User: The target is mitochondrial monothiol glutaredoxin-5 from Dikarya.

Target sequence: MFLPKFNPIRSFSPILRAKTLLRYQNRMYLSTEIRKAIEDAIESAPVVLFMKGTPEFPKCGFSRATIGLLGNQGVDPAKFAAYNVLEDPELREGIKEFSEWPTIPQLYVNKEFIGGCDVITSMARSGELADLLEEAQALVPEEEEETKDR

Starting minibinder: PEWLRGPSPDTDQIFVDLFTLFYKLKMLAKEEPGNAPLYRKMYRQAMAAYKETIRIVRERRRAAGLQ

The two are predicted to dock like this:
Amino acid sequence: MFLPKFNPIRSFSPILRAKTLLRYQNRMYLSTEIRKAIEDAIESAPVVLFMKGTPEFPKCGFSRATIGLLGNQGVDPAKFAAYNVLEDPELREGIKEFSEWPTIPQLYVNKEFIGGCDVITSMARSGELADLLEEAQALVPEEEEETKDR
Amino acid sequence: PEWLRGPSPDTDQIFVDLFTLFYKLKMLAKEEPGNAPLYRKMYRQAMAAYKETIRIVRERRRAAGLQ
């Protein structure tokens, strides 16, 4: 399922209970606990998207467009995980520092940061996104050979 | 056609709705184990529709020289 409930909530809630330590450090850099949680999320599926909360209109148009692009490319829902950064302000700011990319959404494929909505759109138009997702074995399989055998 | 080339409001919503349905069916199967066979059947039907849609999209992209 491309929006699994268990990973975003489980991965980040326990780490944020160390609020006292984070208050001393939150001004400048990413805590070890938050970095580990982000790394775990990125490893949870071949295709991982950090997005703003809801596919509902309107303030998440870039996140919605990215999901549409991935679906249009044929991403297998079993190979896809999405994390809602609006549930956790430290995740939202932490993922920007982790990736050194200032905006949401952010796409990861096989643990590598790929880009945000504009980069993904460009890669879809050039065919590079399809190649990347095929290499990651994240696309629904083509069945034309079996169909023709009928 | 514009939906072959990338995002558009109508195309995006179709795939968003499908992925939301996949998620909901997985959750229902966990929350209602007695009905899990029904939700798994619905998931397979939705997946079959998704795969057919993607087959058509890929075929039209090849015909238009888009990959």

Expert: All structures and binding outcomes here are predictions, with no experiment behind them.

User: If Q13E/R61L were adopted, would it be worth keeping for binding?

Expert: No, predicted binding declines. In the starting binder, Q13 on helix 1 hydrogen-bonds to target R64, and R61 on helix 2 to the side chain and backbone of target N72. The variant cannot be placed reliably. Leucine cannot supply arginine's hydrogen bonds, though either edit could be responsible. The start remains the parent, the design on which the next edits are made.

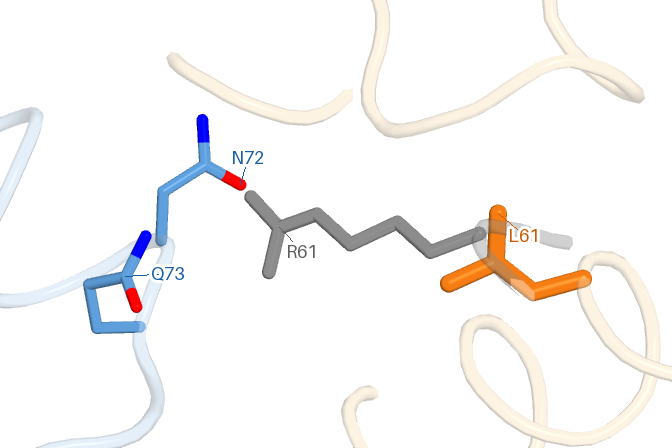
R61L is shown near target N72 and Q73, with the old side chain gray, the new one orange and target residues blue. Throughout, dashed lines are the polar contacts of just the one model drawn; a bond that most other predictions lack is treated as absent in the text.

User: Is L21F/I54T harmful or helpful?

Expert: Harmful, the prediction suggests. Binder L21 on helix 1 has no lasting target contact, while I54 on helix 2 rests against target N72, G74 and V140. No dependable binding arrangement emerges. The smaller threonine may cover that patch poorly, but L21F could also contribute.

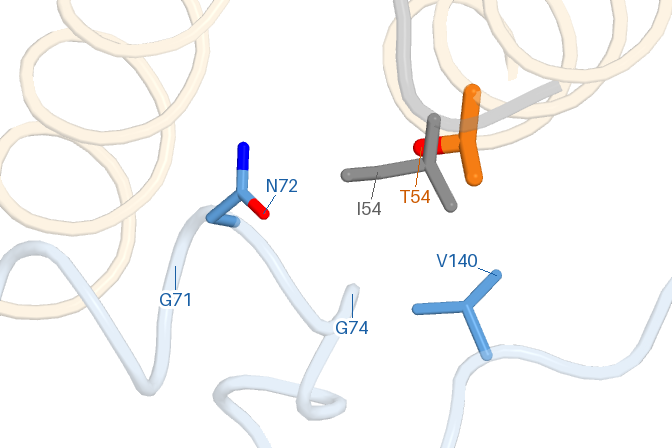
I54T is shown with target G71, N72, G74 and V140.

User: Classify binding after V16W/R58L as increased, decreased or unchanged.

Expert: Sharply decreased, in the model. Binder V16 sits against target I67, while binder R58 hydrogen-bonds to the target's V140 backbone and forms a salt bridge with its E142. The variant's placement is uncertain. Tryptophan may crowd the target helix, and leucine has no charge to pair with glutamate.

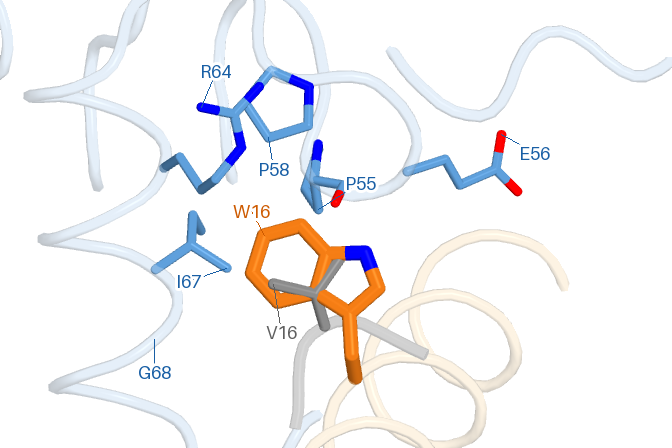
V16W is shown with target residues including R64, I67 and G68.

User: How does K24R/K51T change affinity for the target?

Expert: It leaves predicted affinity about unchanged, so the parent stays. Binder K24 has no steady partner, and arginine only grazes target E56. On helix 2, threonine leans on target V140 as K51 does, suggesting that this contact needs no positive charge. Binder R58 adds a hydrogen bond to the backbone of target Q73, without evident benefit.

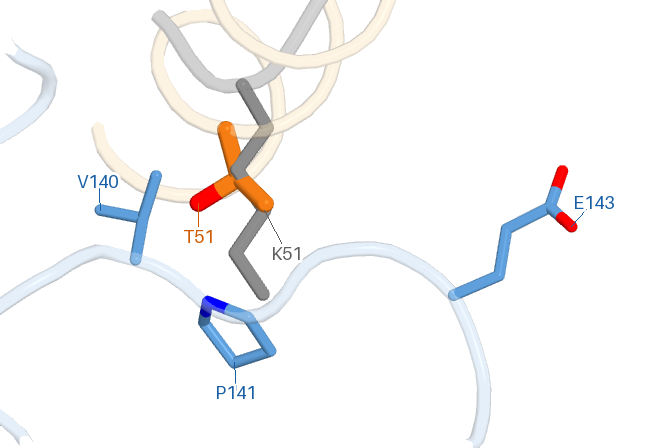
K51T is shown beside target V140, P141 and E143.

User: Suppose someone swaps in D12L/F22A. Is that an upgrade for binding?

Expert: Yes, a large predicted upgrade, and this becomes the parent. On helix 1, D12 lies against target G68, whereas leucine just brushes target N72. Alanine keeps F22's contact with target P77. The binder shifts, losing the hydrogen bond from Q13 to target R64, while its K26 gains hydrogen bonds to the backbone of target P77 and F80. Less bulk at 22 or the loss of charge at 12 may allow this seating, but the round cannot separate them.

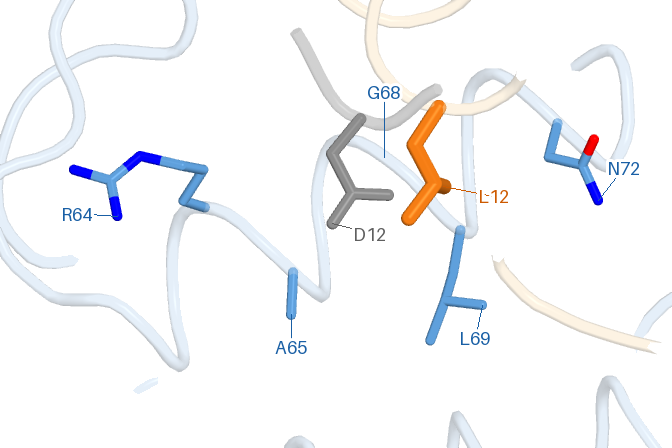
D12L is shown with target R64, G68, L69 and N72.

User: Does M47E/Y50L make this binder stickier?

Expert: No, it is predicted to be far less sticky. On the parent's helix 2, M47 touches target P77. Binder Y50 lies across target G74, V75, P77 and V140 and hydrogen-bonds to the backbone of G71 and V75. The variant finds no convincing fit. Leucine lacks tyrosine's ring and hydroxyl, and glutamate brings charge to a nonpolar contact, so both edits may hurt.

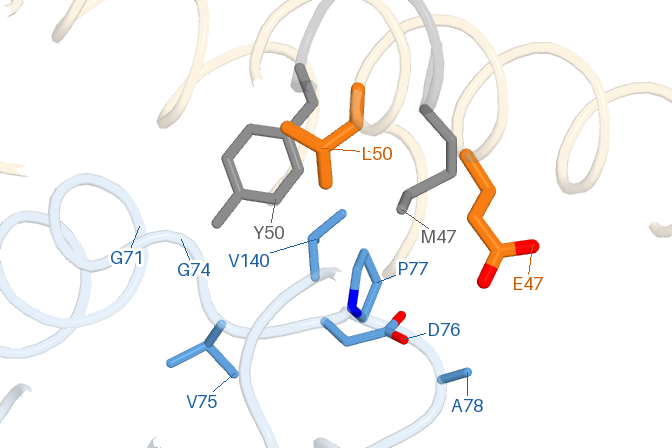
M47E and Y50L are shown with target G71, V75, P77 and V140.

User: Would Y43F/G65K be worth keeping?

Expert: No, modelled binding declines. Y43 on helix 2 skims target D76, P77 and A78, and phenylalanine skims only P77 and A78. Binder loop position 65 makes no stable target contact before or after. The missing hydroxyl or glycine's lost flexibility could matter, but these faint contacts do not explain the decline.

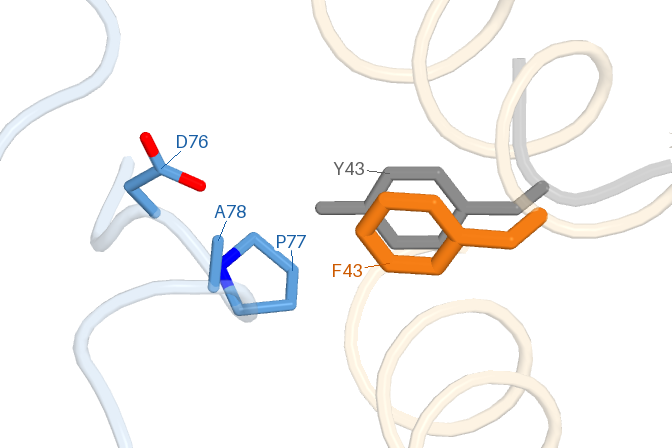
Y43F is shown near target D76, P77 and A78.

User: Is F19M/Y23F harmful or helpful?

Expert: Very harmful, by prediction. On helix 1, F19 nestles among target I67, G71, V75, P77 and F80. Binder Y23 covers target P55, F80, A81 and A82 and hydrogen-bonds to the A82 backbone. The variant has no trustworthy placement. Losing the flat ring at 19, the hydroxyl at 23 or both probably undermines the fit.

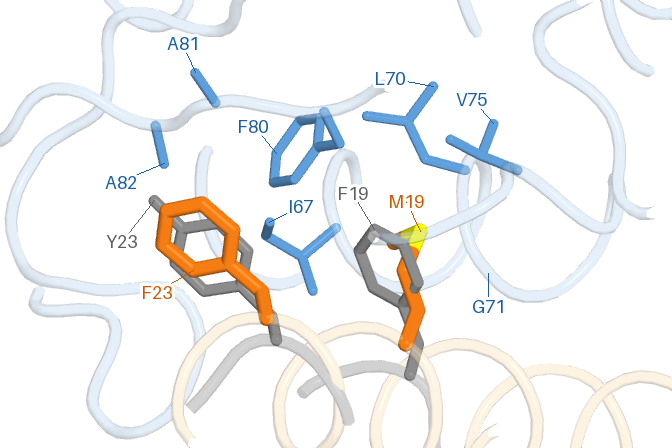
F19M and Y23F are shown near target I67, V75, F80 and A82, with the variant laid onto the parent's pose.

User: Classify the effect of L12V on binding.

Expert: Decreased, in the prediction. Binder L12 makes glancing contact with target N72, and valine has no consistent partner. Valine is shorter and less suited to helices, so reach or helix stability may explain why such a marginal position matters.

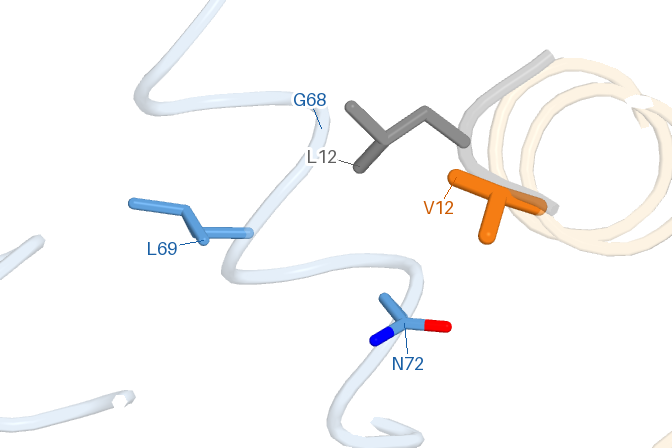
L12V is shown with target G68, L69 and N72.

User: How does A22E/E52K change affinity?

Expert: It is expected to lower it greatly. Binder A22 meets target P77, whereas glutamate meets A78 in a shifted pose. Binder F19 loses target I67 and G71, binder F15 trades target N72 for V75 and P77, and binder L12 picks up target I67. Position 52 on helix 2 has no regular target contact either way. A long, charged side chain at 22 may displace helix 1, although E52K is not ruled out.

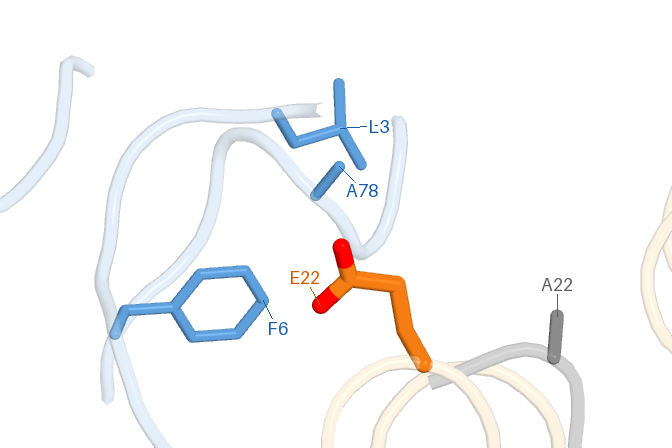
A22E is shown near target L3, F6 and A78, with the old binder laid onto the new pose.

User: Would swapping in F19M/K26F be an upgrade?

Expert: No, a large predicted downgrade. Binder F19 fills the hydrophobic patch around target V75 and F80, while K26, further along helix 1, hydrogen-bonds to the backbone of target P77 and F80. How the variant would sit is unclear. Phenylalanine cannot donate those bonds, and methionine again removes the ring at 19, so either loss could be costly.

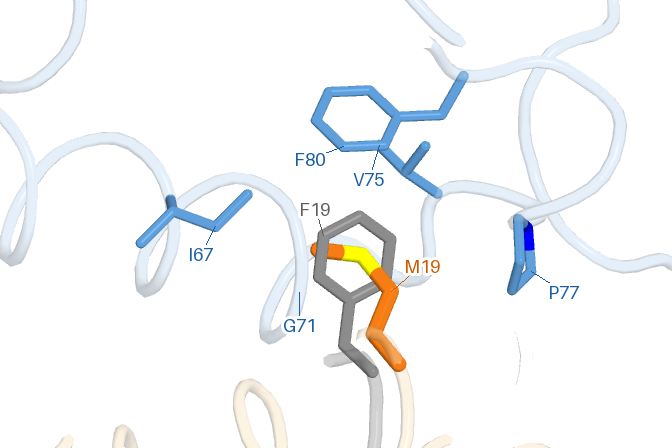
F19M is shown among target I67, G71, V75, P77 and F80.

User: Does I54R/R61P make the binder stickier?

Expert: Yes, stickier in the model, and it becomes the parent. On helix 2, I54 touches target G74 and V140. Arginine keeps the V140 contact and adds hydrogen bonds to the backbone of target V140 and P141. Binder R61 has no firm contact in the outgoing parent, and proline makes none either. The new bonds plausibly outweigh the packing lost between binder F19 and target I67, and between binder R58 and target E142.

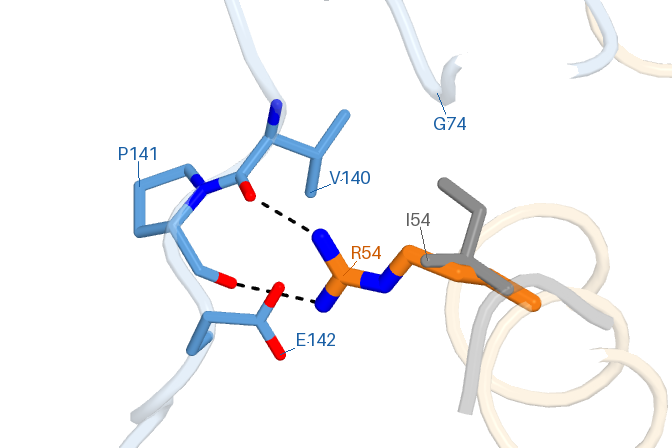
I54R is shown with target G74, V140, P141 and E142.

User: If Y23L/Y50M were adopted, would it be worth keeping?

Expert: No, computed binding falls steeply. Both binder tyrosines combine packing with hydrogen bonding to the target backbone, Y23 at A82 and Y50 at G71 and V75. No reliable complex emerges for the variant. Leucine and methionine are hydrophobic but have neither ring nor hydroxyl, which suggests that greasiness is insufficient in at least one of these sites.

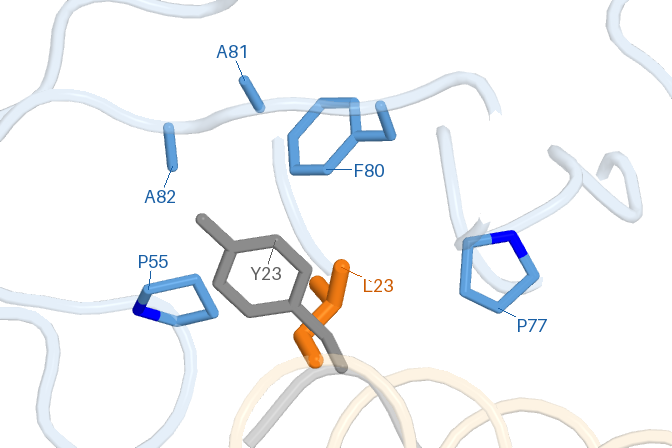
Y23L is shown with target P55, F80, A81 and A82.

User: Is V16S/A22E harmful or helpful?

Expert: Strongly harmful, the model suggests. On the parent's helix 1, V16 rests on target G68 and A22 on target P77. Both nonpolar side chains become polar, and the variant's position is unresolved. The result fits the idea that glutamate suits position 22 poorly, though it again comes with another edit.

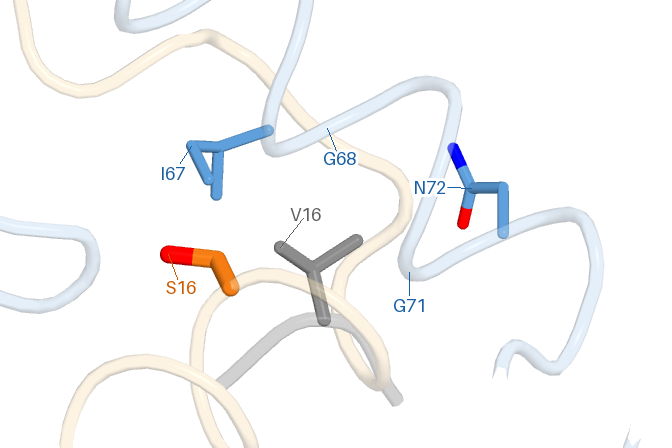
V16S is shown near target I67, G68, G71 and N72, with the variant laid onto the parent's pose.

User: Is binding increased, decreased or unchanged with P61R?

Expert: Increased, by prediction, and this becomes the parent. Proline has no steady target partner, while the restored arginine hydrogen-bonds to the backbone of target N72. Binder R54 trades its backbone bond at target P141 for one at Q73 and gains contact with G74. Removing proline may also steady helix 2. Only I54R now separates this design from the lower-ranked D12L/F22A parent, so that edit earns credit of its own.

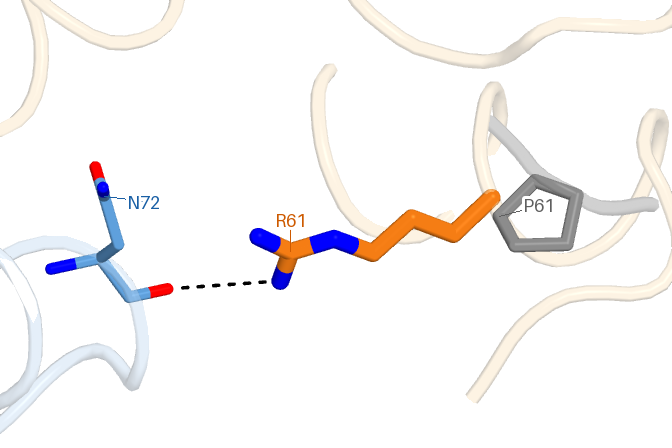
P61R is shown near target N72, with the old binder laid onto the new pose.

User: How does V16L/Y23E change affinity?

Expert: It lowers predicted affinity considerably. Binder V16 sits against target G68, and binder Y23 spans target P55 and the strand from F80 to A82. The variant cannot be positioned with confidence. Glutamate is probably a poor substitute for a ring on this nonpolar surface, and its charged form cannot donate the bond to A82. Leucine may also crowd the target helix.

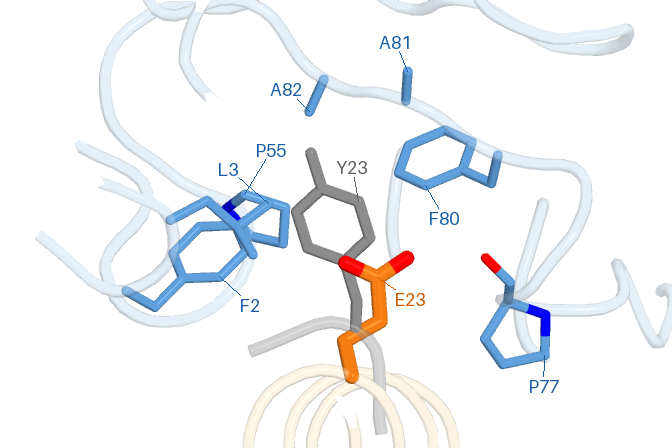
Y23E is shown with target residues including P55, F80, A81 and A82.

User: Suppose someone swaps in Y50S. Is that an upgrade?

Expert: No, a major downgrade in modelled binding. Serine keeps neither tyrosine's hydrogen bonds to the backbone of target G71 and V75 nor its packing against the surrounding loops. The binder shifts: its M47 reaches target V140 and its R54 switches from target Q73 to N72, while its Y23 and K24 lose packing with target A82 and E56, respectively. This lone edit suggests that Y50 anchors the pose, though it does not separate ring from hydroxyl.

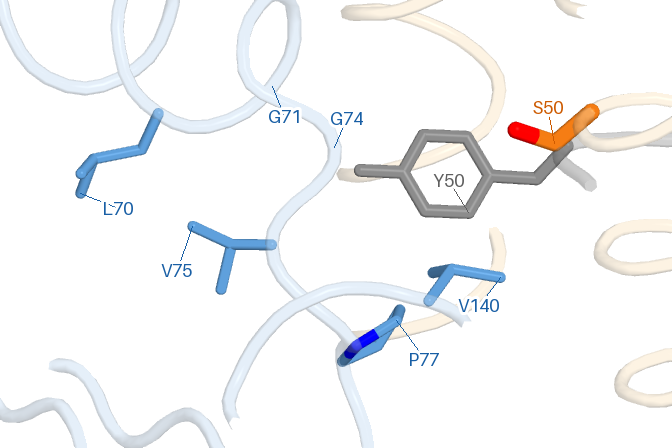
Y50S is shown with target G71, G74, V75, P77 and V140.

User: Which design ranks highest overall?

Expert: The one carrying D12L/F22A/I54R, whose predicted binding is far better than the start's and whose interface is modelled with confidence.

Its sequence: PEWLRGPSPDTLQIFVDLFTLAYKLKMLAKEEPGNAPLYRKMYRQAMAAYKETRRIVRERRRAAGLQ

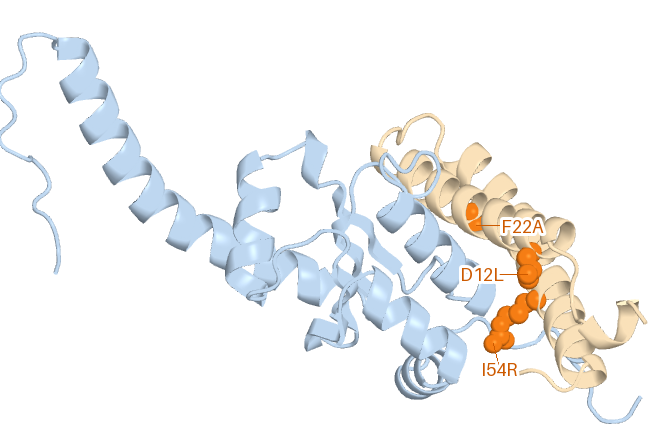
The whole final complex is shown with the target pale blue, the binder pale orange and side chains that differ from the start as orange spheres.

User: What does this target want from a binder?

Expert: The predictions favor nonpolar packing around target V75, P77, F80 and V140, together with hydrogen bonds to the nearby backbone. On the binder, tyrosine at 50 has the most direct support. Phenylalanine at 19 and tyrosine at 23 also appear to carry the interface, though their evidence comes from paired edits.

Around these rings, the predictions favor long hydrogen-bond donors: binder K26 for the backbone of target P77 and F80, R54 for target Q73 and V140, and R61 for target N72, with binder R58 pairing with target E142. Helix 1 does best with leucine at 12, valine at 16 and alanine at 22, while binder positions 24 and 51 tolerate some change.

They argue against serine at 50, valine at 12 and proline at 61. Less conclusively, they also argue against replacing F19 or Y23 and against putting glutamate at 22 or 47, beside target P77.